# Editing a nanobody against a DUF1934 family protein

The target, a DUF1934 family protein from Carnobacteriaceae (possibly one domain of it): MRKVKINFISTIKQENVLKVKKEYIGHLIEKNHCYYLRYKDAEYGKVTVKYDKVTHTITCLWENHHVKRMVFSMEYVTEMLYQLPQSHLLLDVHTMMLNVDIFEDLLKKIVFAYQLKEKDDIFGEYTIQYDIRPC

The starting nanobody: QVQLVQSGGGLVQAGGSLRLSCAASVRISLLPLLGWYRQAPGKQRELVADIRASGSTNYADSGKGRFTISRDNAKNTVYLQMNRLKPEDTAVYYCHAVVLSAYPGEAWGQGTQVTVSS

Predicted complex (target, then binder):
Amino acid sequence: MRKVKINFISTIKQENVLKVKKEYIGHLIEKNHCYYLRYKDAEYGKVTVKYDKVTHTITCLWENHHVKRMVFSMEYVTEMLYQLPQSHLLLDVHTMMLNVDIFEDLLKKIVFAYQLKEKDDIFGEYTIQYDIRPC
Amino acid sequence: QVQLVQSGGGLVQAGGSLRLSCAASVRISLLPLLGWYRQAPGKQRELVADIRASGSTNYADSGKGRFTISRDNAKNTVYLQMNRLKPEDTAVYYCHAVVLSAYPGEAWGQGTQVTVSS
């Protein structure tokens, strides 16, 4: 377990382009061919970003969000469940890009891009970037 | 930011009809879920109906068979047609949308009073 500084950038493209930048202090854990990046967000609570080196997949988990879990894979379409008190929404997650930079067994960077879709309807394009350094 | 601006509502006699409208500041084809909620005095806000971009609908039991949700992408508007209104339908009605961005996950309209007199 290593203490890290995390720079987060989310680019959201719908009608307009929105960019969100945040900075966190968190922990990086390597276990069983996986990297786990863990931090707290003021709005979403505990966040875990898992990279599986064997499957080349990213899994995101949020404590306080309508979406508890998302999986990103270049190999197959995954699903996102958006929970509401009296309803729910299931969308397809199409991962368009997934790049991970590991240097000397330290996770340095994660960049992935995806579309959220229902059938042929595209609701947005997202690019997520994590820059991670020891602190 | 997504803004939802409501119109319609008012006072109507029992058995009457009203149509509520909600115009979005973004194209509603980009909003995966749109809906209507209502809140009567002293009660919690409850779902009335929602509609997906696909056109698939979901209705609460209280208005099923009397209420119809619809969307018009060209007018950028979602509607709630309310028929055979009852006094128990009296509430403030709110337009709602799921917004898929980093802030916030939902958008709400300003509310429209519907009053059904006997």

The site consists largely of β-strands. The nanobody's CDR3 loop lies against target Val20, Tyr82, Leu116 and Phe123, while CDR1 meets Glu15, Leu89 and Leu91. CDR2 and the framework hydrogen-bond to the target's Gln86–His88 stretch. Numbering is sequential along each chain and follows no antibody scheme.

All structures and effects described here are model predictions, untested by experiment. Each round edits the template, meaning the best nanobody so far, and is compared with it.

## Round 1: p.Leu33Asn + p.Arg52Leu + p.Tyr103Phe

Leu33 (CDR1) packs against target Leu89, Arg52 (CDR2) hydrogen-bonds to the His88 backbone, and Tyr103 (CDR3) rests on Val20. Predicted affinity falls. Asn33 and Leu52 only graze the target, while Phe103 shifts to target Phe8, Trp62 and Ile128. The lost packing and hydrogen bond may both matter, but the edits cannot be judged separately.

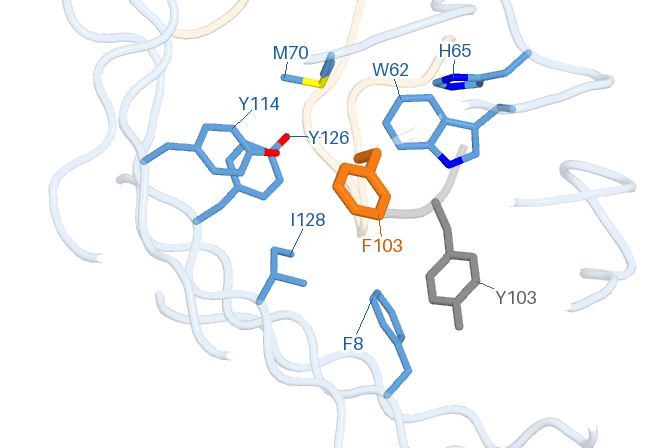
Position 103 in p.Tyr103Phe near target Phe8, Trp62 and Ile128, with the old binder overlaid on the new pose (old side chain gray, new orange, target blue). Throughout, dashed lines are the polar contacts of just the one model drawn; some don't hold up in repeat predictions, and the text doesn't count them.

## Round 2: p.Ala53Val

Ala53, in CDR2, touches target Phe123. Predicted affinity holds steady, and the starting design remains the template. Valine meets the same ring, and its extra bulk finds no new partner.

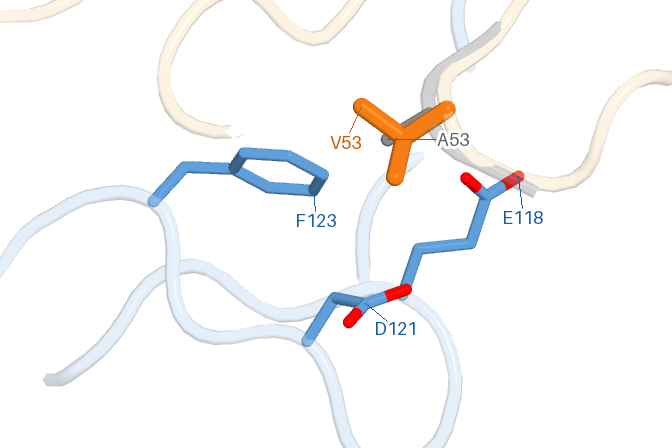
The p.Ala53Val edit beside target Glu118, Asp121 and Phe123.

## Round 3: p.Leu30Phe + p.Leu100Ile + p.Gly105Val

Leu30 (CDR1) lies against target Glu15. In CDR3, Leu100 packs on Tyr82, Leu116 and Phe123 and makes backbone hydrogen bonds to Gln14 and Tyr126, while Gly105 bonds to Tyr82. The modelled interaction gets weaker. Phe30 adds contact with Gln14, but Ile100 loses Gln14, Tyr82 and Phe123, and Val105 loses the hydrogen bond. Branching close to the backbone may suit this loop poorly.

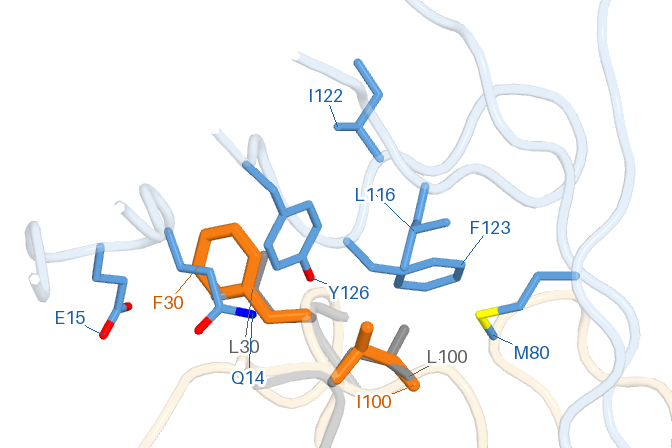
The p.Leu100Ile and p.Leu30Phe edits with target Gln14, Glu15, Leu116, Phe123 and Tyr126.

## Round 4: p.Leu33Ile + p.Leu100Ile + p.Ala102Trp

Leu33 touches target Leu89, and Leu100 sits among Tyr82, Leu116 and Phe123. Ala102, also in CDR3, touches Val20 and bonds through its backbone to Tyr44. The variant underperforms in silico. Ile33 adds Leu84, and Trp102 reaches a hydrophobic cluster including target Phe8, Trp62 and Tyr114, but Ile100 again loses Tyr82 and Phe123. Accommodating tryptophan may displace the loop, although the isoleucines could also be responsible.

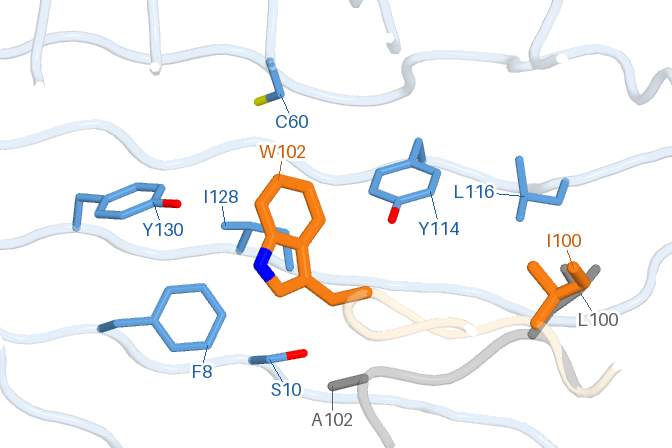
The p.Ala102Trp and p.Leu100Ile edits near target Phe8, Tyr114 and Leu116, with the old binder overlaid on the new pose.

## Round 5: p.Pro104Phe

Pro104, in CDR3, has no persistent contact with the target. Predicted affinity rises, and the variant becomes the template. Phe104 has no persistent partner in this model either, though Ala102 now touches target Ile12. The contacts explain little, but removing proline's backbone constraint may let the loop settle better.

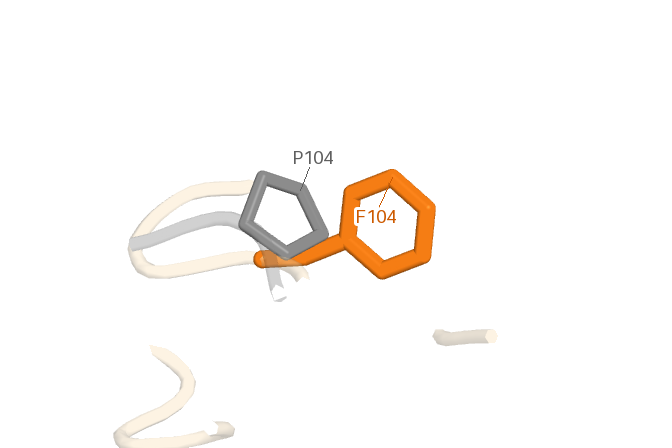
The p.Pro104Phe edit, with no target residue near enough to draw.

## Round 6: p.Leu100Phe

Leu100 fills the space between target Tyr82, Leu116 and Phe123. The modelled interaction weakens. Phe100 packs on Leu91, Leu116 and Tyr126 but loses Tyr82, Phe123 and the backbone bond to Tyr126. Hydrophobicity alone seems insufficient here, and shape probably matters too.

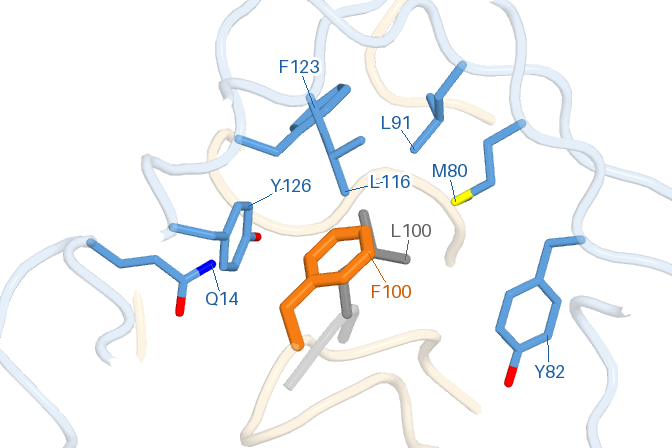
The p.Leu100Phe edit among target Tyr82, Leu91, Leu116, Phe123 and Tyr126.

## Round 7: p.Ser29Pro

Ser29, in CDR1, only brushes target Phe123. The variant performs comparably in silico and is not kept. Proline is just as peripheral, and the nanobody's Arg27 stops packing against target Glu15 at no evident cost.

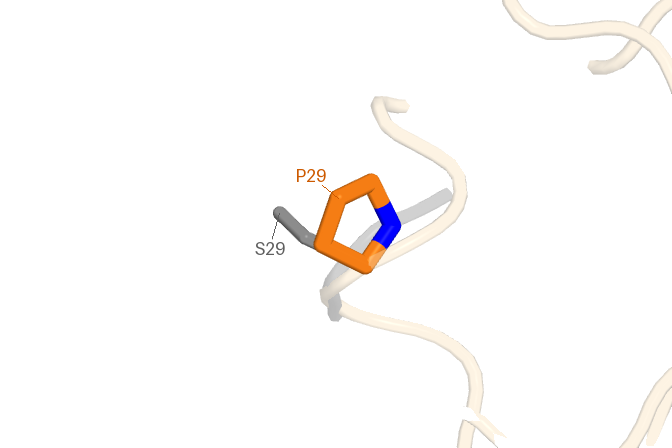
The p.Ser29Pro edit, with no target residue within drawing range.

## Round 8: p.Leu100Asp

Leu100 retains its nonpolar contacts and its backbone bond to target Tyr126. With aspartate, predicted affinity falls. Of these partners, only Leu116 remains. A carboxylate probably pays a price for shedding water in hydrophobic surroundings.

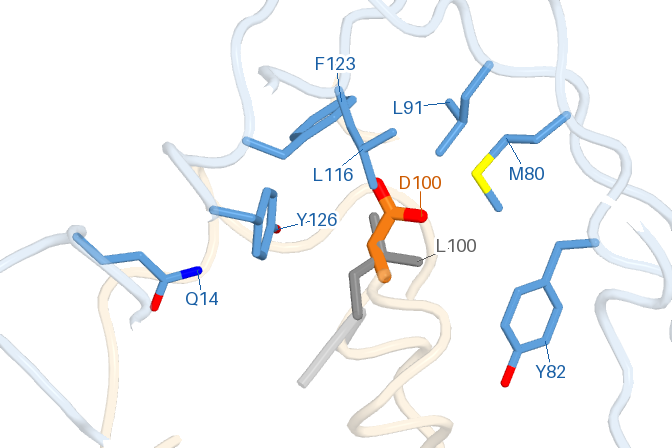
The p.Leu100Asp edit among target Tyr82, Leu116, Phe123 and Tyr126.

## Round 9: p.Tyr103Arg

Tyr103 rests on target Val20. The arginine variant outperforms the template in silico and replaces it. Arg103 forms salt bridges with target Asp41 and Glu43 and packs on Tyr44, despite the like charge of nearby Lys22. The nanobody's Phe104 now reaches target Met80, and its Leu33 and Val98 pack on Leu89. Arginine suits the acidic patch, but the gain may instead come from the loop resettling once the aromatic ring is gone.

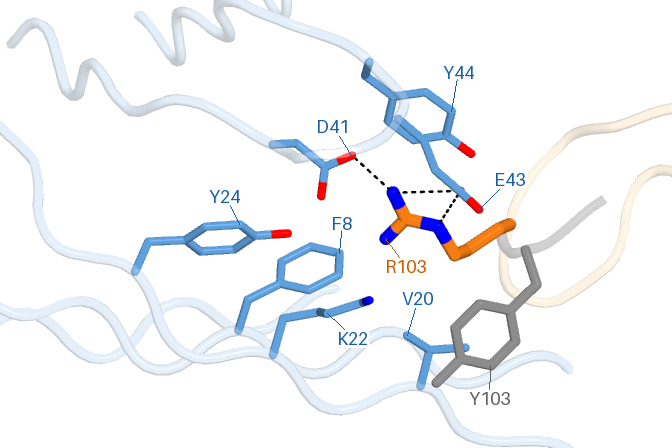
The p.Tyr103Arg edit near target Lys22, Asp41, Glu43 and Tyr44, with the old binder overlaid on the new pose.

## Round 10: p.Leu30Phe

Leu30 lies against target Glu15. Predicted affinity is essentially unchanged, so leucine stays. The ring also covers Gln14 and Phe123, but extra contact here seems to be worth little.

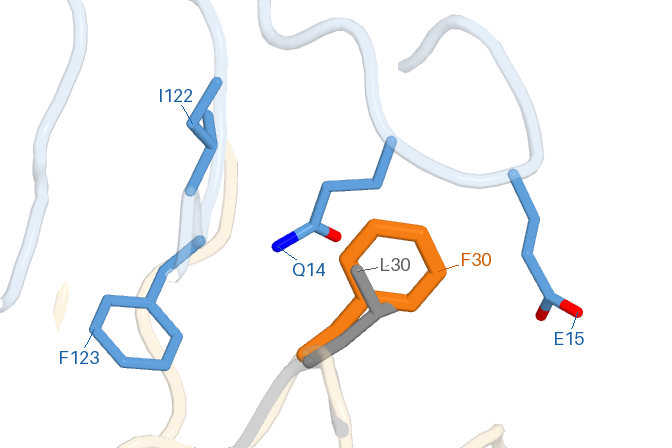
The p.Leu30Phe edit beside target Gln14, Glu15 and Phe123.

## Round 11: p.Asp50Asn + p.Arg52Ile + p.Phe104Leu

In CDR2, Asp50 hydrogen-bonds to target Ser87, while Arg52 now touches Leu89 and forms a salt bridge with Glu118. Phe104 by now packs on His65, Met80, Leu116 and Tyr126, with a backbone bond to Tyr44. The modelled interaction gets much weaker. Asn50 preserves its bond, but Ile52 cannot form the salt bridge, and Leu104 makes only a backbone bond to Tyr82. The lost charge pair and aromatic packing are both plausible causes.

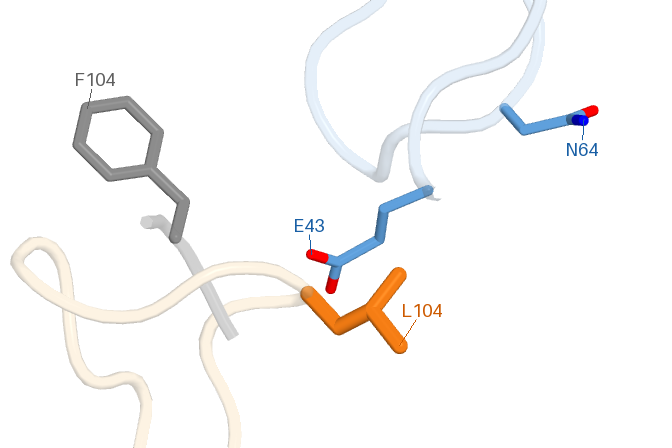
The p.Phe104Leu edit with target Glu43 and Asn64, with the old binder overlaid on the new pose.

## Round 12: p.Leu30Trp + p.Ala102Tyr + p.Gly105Lys

Leu30 touches target Glu15, Ala102 skims Ser10, Ile12, Leu18 and Val20, and Gly105 makes a backbone bond to Tyr82. Predicted affinity rises, and all three edits enter the template. Trp30 spreads over Gln14, Glu15 and Phe123, while Tyr102 covers target Phe8, Ser10, Ile12, Val20 and Lys22. Lys105 keeps the backbone bond and adds a salt bridge to Glu43. Fuller coverage of the strands and the new charge pair may each help, but neither is isolated.

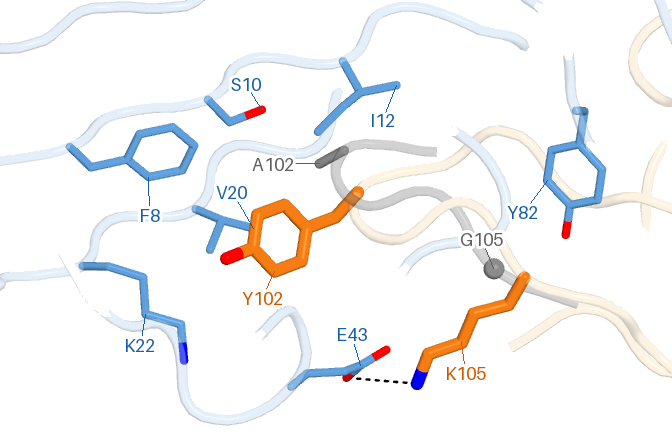
The p.Ala102Tyr and p.Gly105Lys edits with target Phe8, Ile12, Val20, Glu43 and Tyr82.

## Round 13: p.Pro32Ile

Pro32, in CDR1, nestles against target Leu89, Leu91 and Phe123. Predicted affinity falls sharply. Isoleucine touches the same residues, so local contacts do not explain the drop. Elsewhere, nanobody Arg45, Tyr102 and Phe104 lose contact with target Gln86, Lys22 and Tyr126, respectively. Proline's compact, rigid ring may help seat the whole binder.

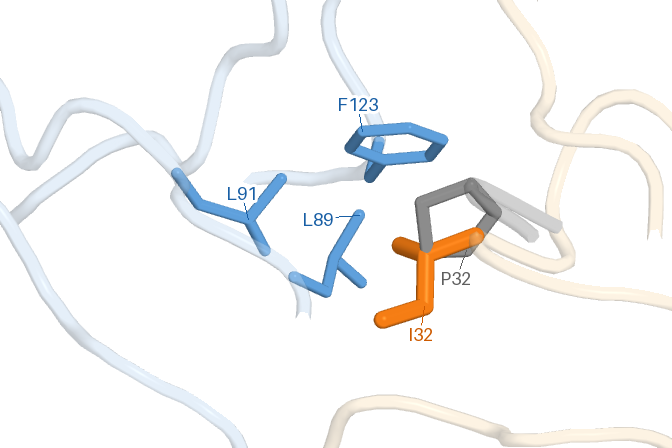
The p.Pro32Ile edit against target Leu89, Leu91 and Phe123.

## Round 14: p.Glu106Met

Glu106, in CDR3, packs against target Leu84. The modelled interaction stays about as strong, and the edit is dropped. Methionine adds His66, Tyr82 and Pro85, but the nanobody's Tyr102 loses target Phe8 and Ser10, so the changes may cancel.

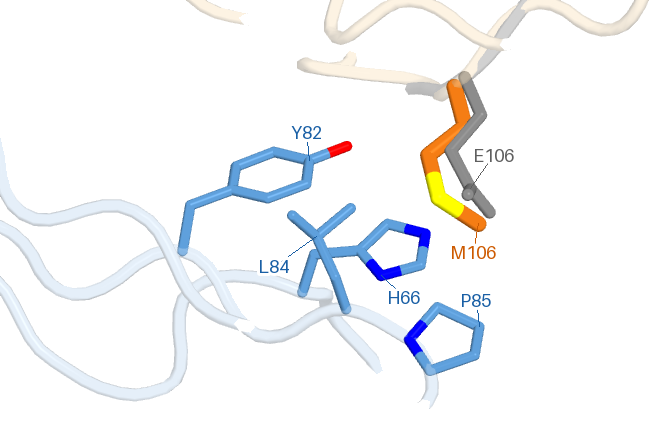
The p.Glu106Met edit with target His66, Tyr82, Leu84 and Pro85.

## Round 15: p.Asp50His

Asp50 hydrogen-bonds to target Ser87. Predicted affinity hardly moves, and aspartate stays. Histidine makes the same bond, suggesting that a negative charge is unnecessary here.

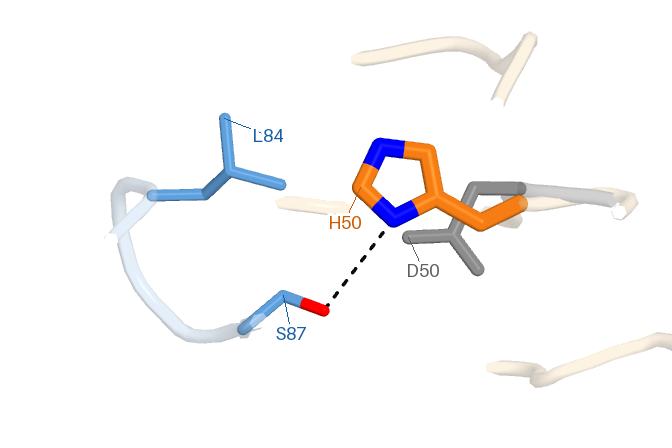
The p.Asp50His edit near target Leu84 and Ser87.

## Round 16: p.Arg103Ser

Arg103 pairs with target Asp41 and Glu43 and lies against Tyr44, close to Lys22. The variant matches the template in silico without replacing it. Serine makes only glancing contacts, so the salt bridges appear dispensable, perhaps because Lys22 offsets them or Lys105 already engages Glu43. The gain in round 9 may therefore owe more to removing tyrosine than to adding charge.

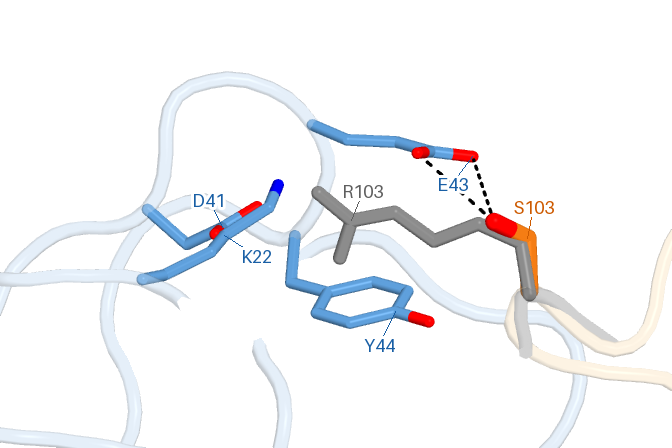
The p.Arg103Ser edit near target Lys22, Asp41, Glu43 and Tyr44.

## Round 17: p.Trp30Ser + p.Arg52Thr + p.Tyr102Asn

Trp30 covers target Gln14, Glu15 and Phe123, Arg52 binds Glu118 and the His88 backbone, and Tyr102 spans the strands around Ile12 and Val20. The variant underperforms in silico. Ser30 and Thr52 scarcely reach the target, and Asn102 has no lasting partner. These smaller side chains probably leave too much of the site unengaged, though their shares are unresolved.

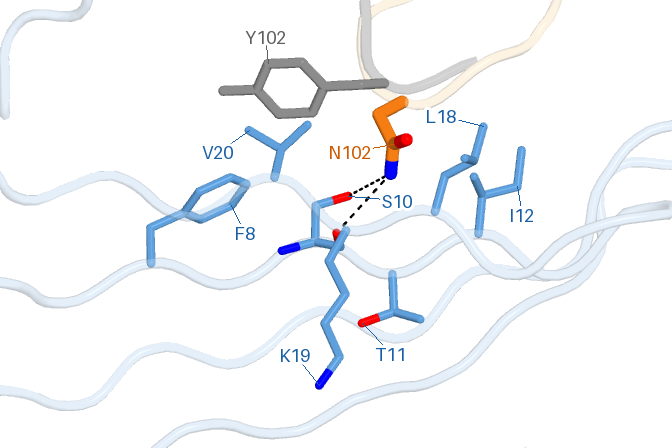
The p.Tyr102Asn edit facing target Phe8, Ser10, Ile12 and Val20.

## Round 18: p.Trp30Ser

Trp30, with the same partners, is now edited alone. Predicted affinity stays level, and the template is retained. Serine only brushes target Phe123, so the tryptophan's packing appears expendable. This points to positions 52 and 102, singly or together, for the loss in round 17, and to 102 and 105 for the gain in round 12.

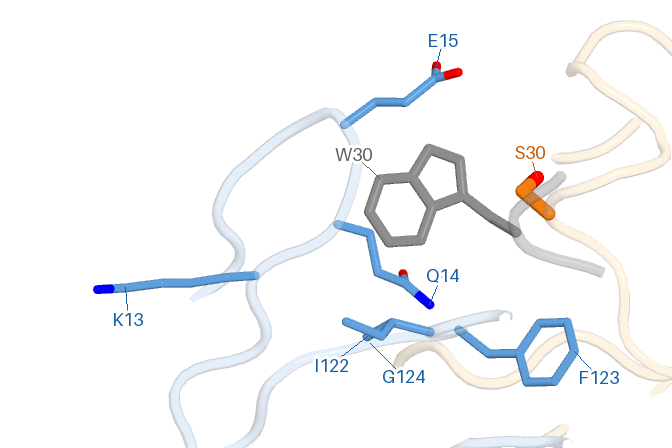
The p.Trp30Ser edit beside target Gln14, Glu15 and Phe123.

## The resulting design

The best design is the round 12 variant, carrying p.Leu30Trp + p.Ala102Tyr + p.Tyr103Arg + p.Pro104Phe + p.Gly105Lys. It far outperforms the starting nanobody in silico, and its interface is modelled with confidence.

Its sequence: QVQLVQSGGGLVQAGGSLRLSCAASVRISWLPLLGWYRQAPGKQRELVADIRASGSTNYADSGKGRFTISRDNAKNTVYLQMNRLKPEDTAVYYCHAVVLSYRFKEAWGQGTQVTVSS

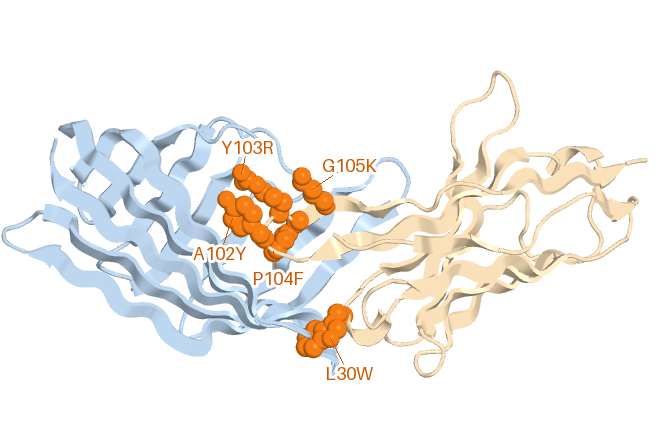
The whole complex, with the target in pale blue, the nanobody in pale orange and side chains that differ from the start as orange spheres.

## What the predictions favor

The predictions favor well-fitted nonpolar side chains on the target's strands. The clearest preferences are proline at nanobody position 32, against target Leu89, Leu91 and Phe123, and leucine at 100, beside Tyr82. Phenylalanine is favored over proline at 104, where it ultimately packs among target His65, Met80, Tyr82, Leu116 and Tyr126.

Support for tyrosine at 102 over the target's Phe8–Ile12–Val20 surface, lysine at 105 near Glu43, and arginine at 52 near Glu118 comes only from combined edits. Position 103 does better with arginine than tyrosine, although serine serves as well as arginine in the later template. Position 50 accepts aspartate or histidine as a partner for Ser87, and positions 29, 30, 53 and 106 tolerate their single substitutions.

The models argue against isoleucine at 32, against phenylalanine or aspartate at 100, and, less directly, against isoleucine at 100 or giving up Arg52. On this target, a side chain that touches more does not necessarily raise predicted affinity, and the fit of the loop as a whole seems to count for more.